# Interface edits in a minibinder against a winged helix-turn-helix regulator

The starting design is an 80-residue minibinder that rests its first two helices against the target, a winged helix-turn-helix transcriptional regulator.

Target sequence: MTHSLDGIDFYQMGQTCLGHTVRRTANLLTRHFNRYLAPYGLEITQAQLLAVIASGDSLSSSDIARYIGIDRSTLARNLKPLEAAGLIARRKSGGRKVVPVLTEKGEQLTAELHATWEKAQQDLANELGEETAEAIRGHLSALRRTVKHLEQTDPDKNAPPKNTAHRSTSS

Starting design: SVDEFQAELEALMPEVVEDGNFQDILLFLSARKYIKRNRGKTARQIAQEFLAKVEAAGIDKNPTPVRKKIIAVLTKFAKQ

Modelled complex:
């Protein structure tokens, strides 16, 4: 093989990498939504958290993270400012867990956020076209399913456990 | 029955998480909460009341495939 080491192979790999493309697109979308949320002093993940908490019935932190599609550390970092701002509080669940719930202030703000959120989404869909927006949603769903499938068939069962390190003291 | 209604709605959860947009997720969670908080009513009453909220909010207009499935479960029990 006569492969060059001058970087052409890495350039081509970078252009086809779905991970890079998806990450860059996600960053741009985040900025788009945050622009509409700026008057409320909120970022998109925080607005999503408020909406999920409002719509759920005493959801655990792990459930909230699953529905939003973020990891537990990202969830924790985003819940803290919401609690400090008086938008959420912690309440004992029937399952003996302490779960986040909206305060009265949080409920009022979340109700206002729905219209702003929908406008940000509708403006994007209008520029993109409804057919294209739906196709993108379908392709992203297929990508998620493929990644989950690969994880389920991952031969990593024979590899050393990646999380055998000591648990954090804040479990 | 209310248990049957709840079970059919809950069966949609994997599809909602996998294929639903954010509004679909919120609709699913809201429907699930409404069933749990109104278990003293019949499944028909619960479904009819929640569908009225969906229609009042315009959520049933131009639904995604996932939202269609959620609404279909609601409609099924509203007609029992």
């Amino acid at each position: 093989m006569t492969h060059s080491l001058d970087g052409i192979d890495f350039y081509q790999m970078g252009q086809t990498c779905l991970g890079h493309t998806v990450r860059r697109t996600a960053n741009l979308l985040t900025r788009h939504f945050n622009r509409y949320l700026a008057p409320y002093g909120l970022e998109i993940t925080q607005a999503q958290l408020l909406a999920v908490i409002a719509s759920g019935d005493s959801l655990s932190s792990s459930d909230i993270a699953r529905y939003i599609g973020i990891d537990r550390s990202t969830l924790a970092r985003n819940l803290k400012p919401l609690e400090a701002a008086g938008l959420i509080a912690r309440r004992k669940s029937g399952g003996r867990k302490v779960v986040p719930v909206l305060t009265e202030k949080g409920e009022q703000l979340t109700a206002e956020l729905h219209a702003t959120w929908e406008k940000a989404q509708q403006d994007l869909a209008n520029e993109l076209g409804e057919e294209t927006a739906e196709a993108i949603r379908g392709h992203l769903s297929a990508l998620r399913r493929t990644v989950k499938h690969l994880e389920q068939t991952d031969p990593d069962k024979n590899a050393p456990p990646k999380n055998t390190a000591h648990r954090s003291t804040s479990s | 029955s209310v248990d049957e209604f709840q079970a059919e709605l809950e069966a949609l959860m994997p599809e909602v998480v996998e294929d639903g947009n954010f509004q679909d997720i919120l609709l699913f969670l809201s429907a699930r909460k409404y069933i749990k908080r109104n278990r003293g009513k019949t499944a028909r009453q619960i479904a009819q009341e929640f569908l009225a909220k969906v229609e009042a909010a315009g959520i049933d207009k131009n639904p995604t495939p996932v939202r269609k499935k959620i609404i279909a479960v609601l409609t099924k029990f509203a007609k029992q």

Helix 2 of the binder supplies most of the interface. Its F22, I25, L26 and L29 cover a patch around target A51, V52, S55, L59 and Y67, while its K33 and R37 reach D57 in a target loop. Helix 1 places V17 against target Y67, and E18 and D19 beside the target's basic R144, R145 and K148.

None of these binders has been made or assayed; structures and binding effects alike are predictions. Each variant is built from and compared with the baseline, the best design up to that point.

## 1. L29T

Binder L29, in helix 2, lies against target S55, L59 and Y67. For the L29T variant, binding is predicted to deteriorate sharply. No reliable bound arrangement emerges, so the new contacts are unknown. Threonine is probably too short and polar to replace leucine here, and L29 stays.

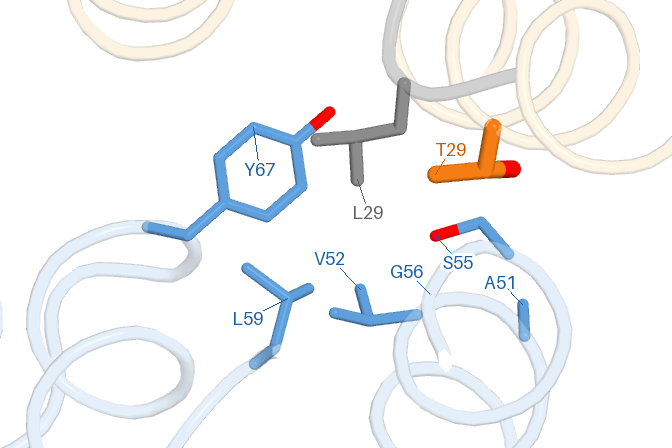
L29T with the old side chain in gray, the new one in orange, and target residues including S55, L59 and Y67 in blue. The close-ups each come from a single predicted structure, whose polar contacts are dashed; some don't hold up in repeat predictions, and the text doesn't count them.

## 2. K36E

Binder K36, in helix 2, only grazes target D57. Predicted affinity after K36E is essentially unchanged. Glutamate also skims D57, while binder V17 gains contact with target R66. The position seems too peripheral for a charge reversal to matter, and the baseline keeps K36.

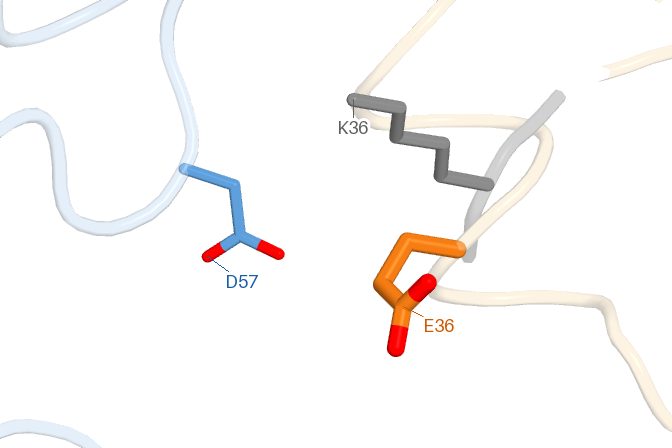
K36E beside target D57.

## 3. L26M

Binder L26, in helix 2, nestles against target A51, V52 and S55. L26M falls in the compromised class for predicted affinity. Methionine keeps A51 and V52 but leaves S55. Binder V17 gains target R66, but the hydrogen bonds from binder E18 and R32 to target R144 and Y67 disappear, as does the salt bridge from binder D19 to target R145. The longer side chain may shift how the binder sits, and L26 is retained.

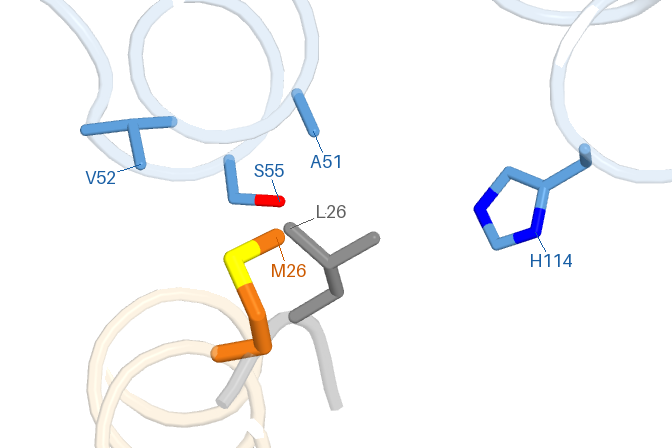
L26M with target A51, V52, S55 and H114.

## 4. I25V

Binder I25, in helix 2, touches target Y67. For the I25V variant, modelled binding persists at about the same level. Valine still reaches Y67, suggesting that isoleucine's extra carbon adds little. The edit is not carried forward.

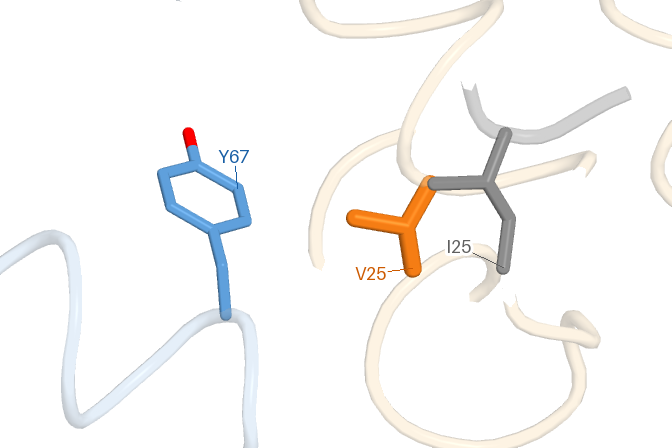
I25V next to target Y67.

## 5. F28Y

Binder F28, in helix 2, makes only glancing contact with target Y67. Predicted affinity after F28Y is improved. Tyrosine settles against Y67, and binder K36 now contacts target D57. Closer aromatic packing may explain the gain, though no hydrogen bond to the target appears for the added hydroxyl. F28Y joins the baseline.

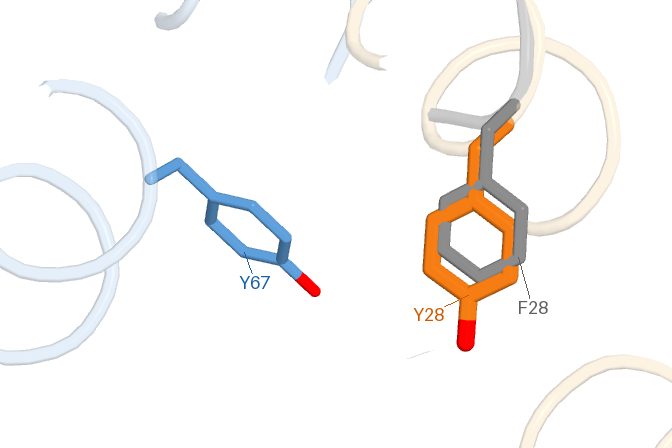
F28Y next to target Y67.

## 6. M13D

Binder M13, in helix 1, leans on target R66 and Y67. M13D belongs in the improved class for computed affinity. Aspartate forms a salt bridge with R66 and hydrogen-bonds to Y67 while still resting against it, and binder K33 gains contact with target G56. Pairing with the charge and the hydroxyl probably suits this spot better than nonpolar contact alone. The baseline now carries F28Y and M13D.

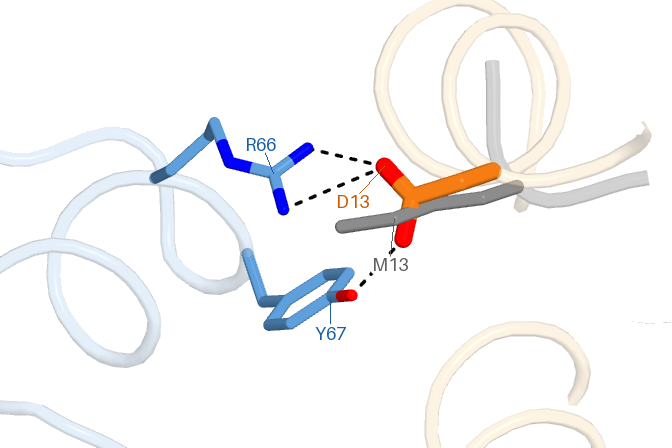
M13D with target R66 and Y67.

## 7. L29H

Histidine replaces the binder leucine that contacts target S55, L59 and Y67. For the L29H variant, binding is expected to weaken greatly. The binder cannot be placed with confidence, so contacts offer no explanation. A flat, polar ring is plausibly a poor substitute for a branched hydrocarbon, and L29 stays.

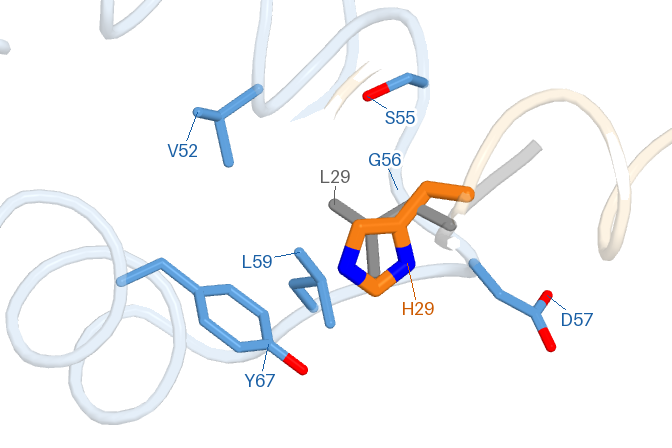
L29H among target residues including S55, L59 and Y67.

## 8. E8S

Binder E8, in helix 1, has no consistent contact with the target. Computed affinity after E8S is about the same. Serine finds no lasting partner either, as expected outside the interface. The baseline keeps E8.

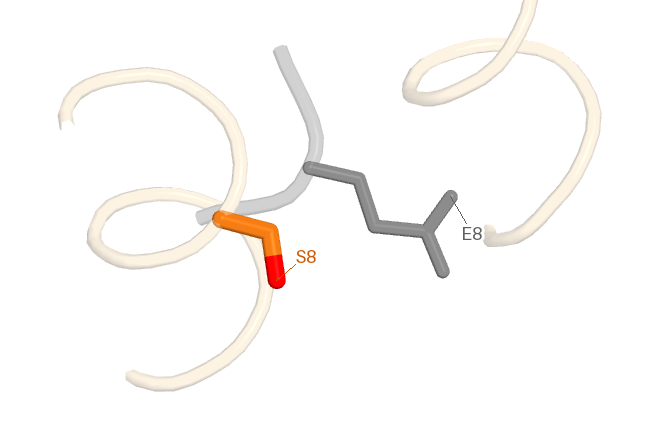
E8S, with no target residue near enough to show.

## 9. I25W

Tryptophan replaces binder I25, which sits against target Y67. I25W classes as severely compromised in predicted affinity. The indole reaches target Y67 and I68, but binder D13 loses its packing against Y67 and binder F22 loses target V52. Since valine is tolerated, excess bulk is the likely problem: the ring adds a contact of its own while displacing others. I25 remains.

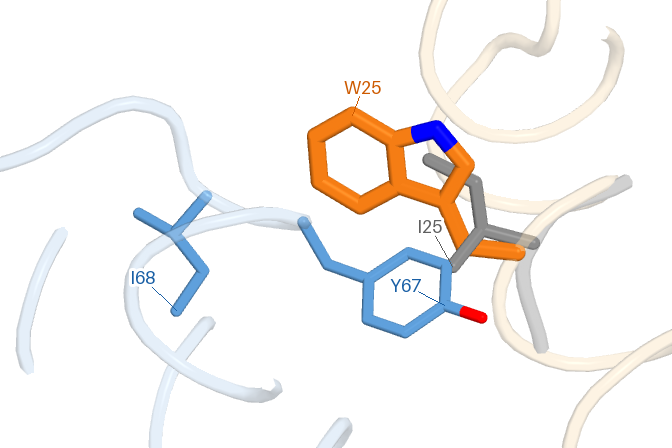
I25W with target Y67 and I68.

## 10. L29F

Phenylalanine takes the place of binder L29 against target S55, L59 and Y67. For the L29F variant, predicted binding deteriorates markedly. The ring keeps those partners and adds target V52 and G56, but binder K33 loses its packing against target G56 and D57. Hydrophobicity alone appears insufficient, and the ring may crowd K33 away from the loop. The edit is dropped.

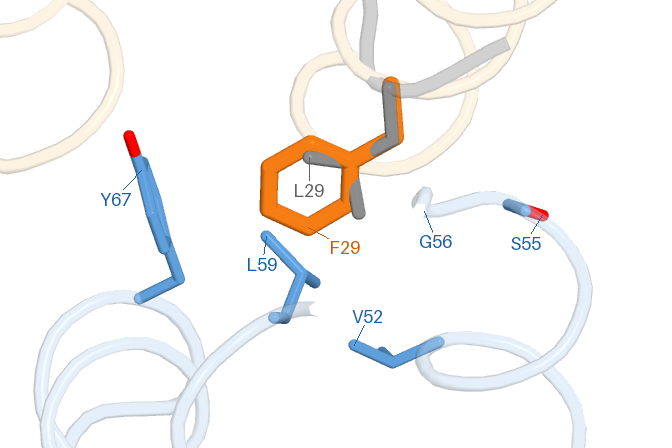
L29F with target V52, S55, G56, L59 and Y67.

## 11. S1G

Binder S1, at the N-terminus, makes no persistent target contact. Expected affinity after S1G is effectively unchanged. Glycine is similarly unengaged, which probably explains the neutral result. The baseline keeps S1.

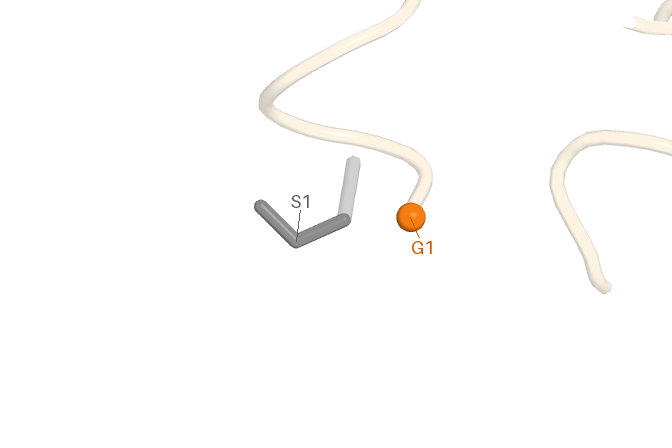
S1G, with no target residue within drawing range.

## 12. L29Q

Glutamine replaces binder L29 beside target S55, L59 and Y67. L29Q lands in the heavily compromised class for modelled affinity. Its placement is too uncertain for contacts to be read. Together with threonine, histidine and phenylalanine, it suggests that the site needs both leucine's shape and its nonpolar character. L29 stays.

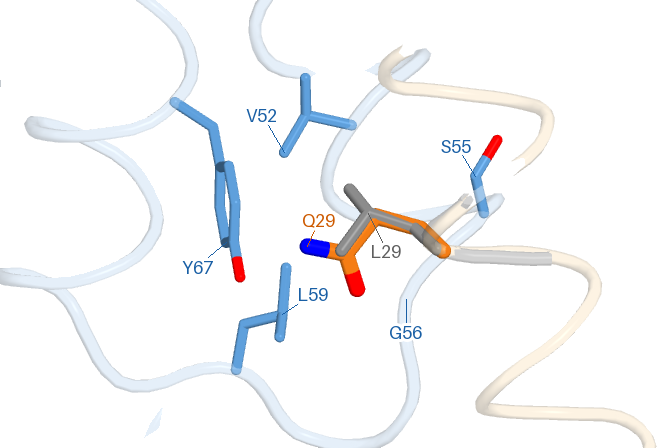
L29Q overlaid on the baseline's pose, with target V52, S55, G56, L59 and Y67.

## 13. K33W

Binder K33, in helix 2, hydrogen-bonds to the backbone of target A54 and runs along target S55, G56 and D57. For the K33W variant, computed binding falls steeply. Tryptophan retains only G56 and D57, and the salt bridge from binder R37 to D57 is lost. A rigid ring probably cannot reach the backbone as lysine's amine does, and may obstruct R37. K33 is kept.

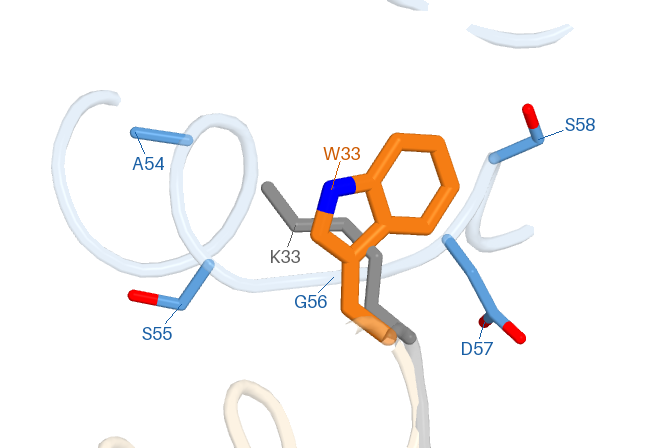
K33W alongside target residues A54 through S58.

## 14. E18D

In the current baseline, binder E18 of helix 1 simply rests against target K148. Predicted affinity after E18D is about the same. Aspartate keeps that contact, adding a salt bridge to K148 and a backbone hydrogen bond with target R144. The contacts do not explain why this brings no clear gain. E18 remains.

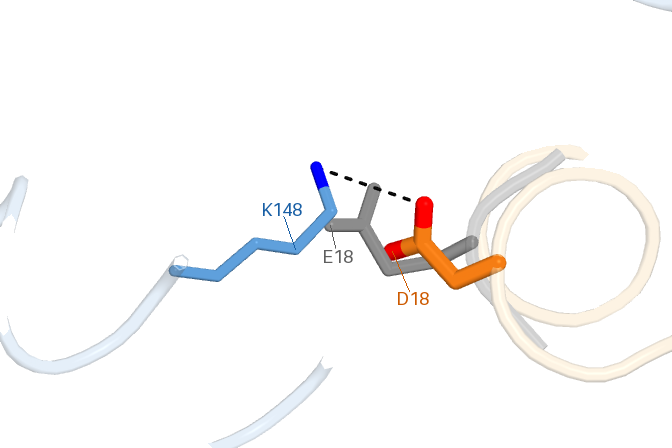
E18D beside target K148.

## 15. D13R

Binder D13 has a salt bridge to target R66 and both touches and hydrogen-bonds to target Y67. D13R falls in the compromised class for predicted affinity. Arginine keeps the hydrogen bond and pairs with target D63, but brings positive charge close to R66. Exchanging attraction for repulsion there likely outweighs the new salt bridge. D13 stays.

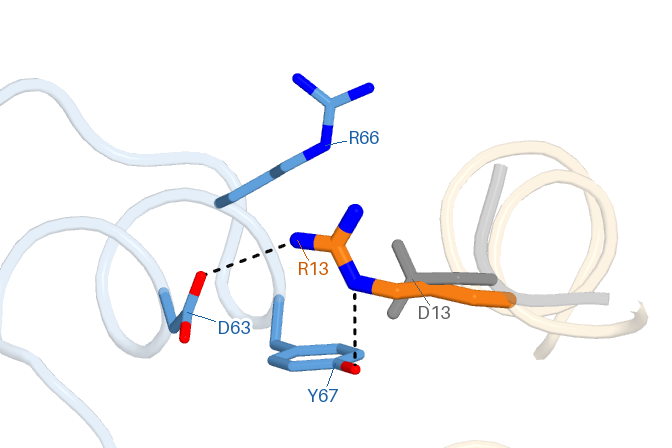
D13R with target D63, R66 and Y67.

## 16. I25L

Leucine replaces binder I25 at its contact with target Y67. For the I25L variant, binding is predicted to hold roughly steady. Leucine also meets Y67, consistent with a site that accepts modest aliphatic side chains. The baseline keeps I25.

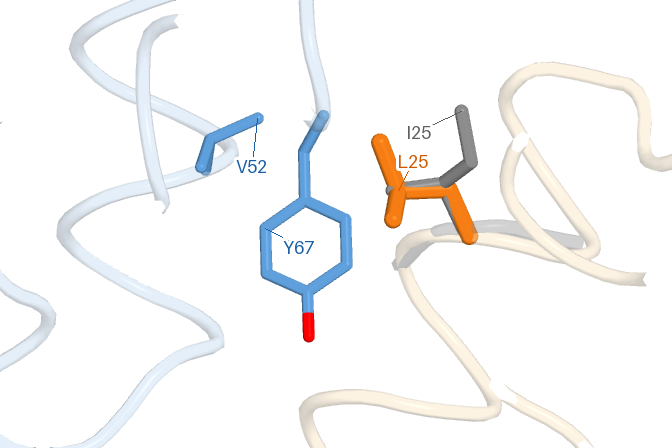
I25L with target V52 and Y67.

## The final design and what the target wants

The best design is the starting sequence with F28Y and M13D. It is predicted to bind far better than the start, and its interface is modelled with confidence.

Final design: SVDEFQAELEALDPEVVEDGNFQDILLYLSARKYIKRNRGKTARQIAQEFLAKVEAAGIDKNPTPVRKKIIAVLTKFAKQ

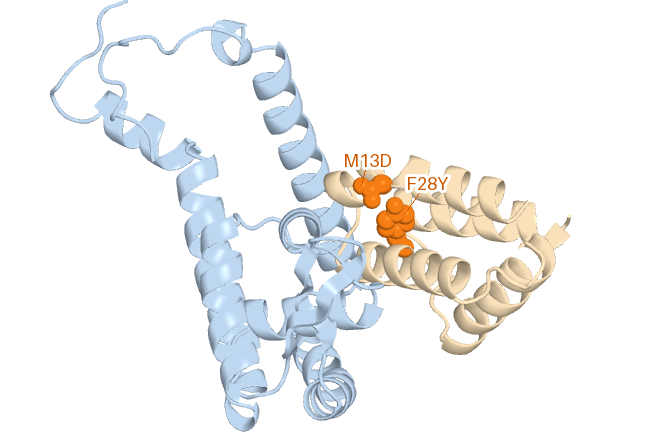
The final complex, with the target pale blue, the binder pale orange, and the side chains from M13D and F28Y as orange spheres.

The predictions favor a closely fitted hydrophobic face on binder helix 2. Leucine is preferred at position 26 and especially at 29, while 25 accepts isoleucine, valine or leucine. Target Y67 is the hub, surrounded by binder D13, V17, I25, Y28, L29 and R32, with tyrosine favored over phenylalanine at 28.

Around that face, the predictions favor matched polar groups: aspartate at binder position 13 for target R66 and Y67, and lysine at 33 for the backbone of target A54. Binder F22 against target Q48, A51, V52 and W117 also forms part of the interface, as do the salt bridges from binder D19 and R37 to target R145 and D57, although no variant tests these positions.

The predictions argue against polar or aromatic residues at binder position 29, tryptophan at 25 or 33, methionine at 26 and positive charge at 13. The edits tried at 1, 8, 18 and 36 matter little. A larger side chain that touches more of the target is disfavored when it costs its neighbors their contacts.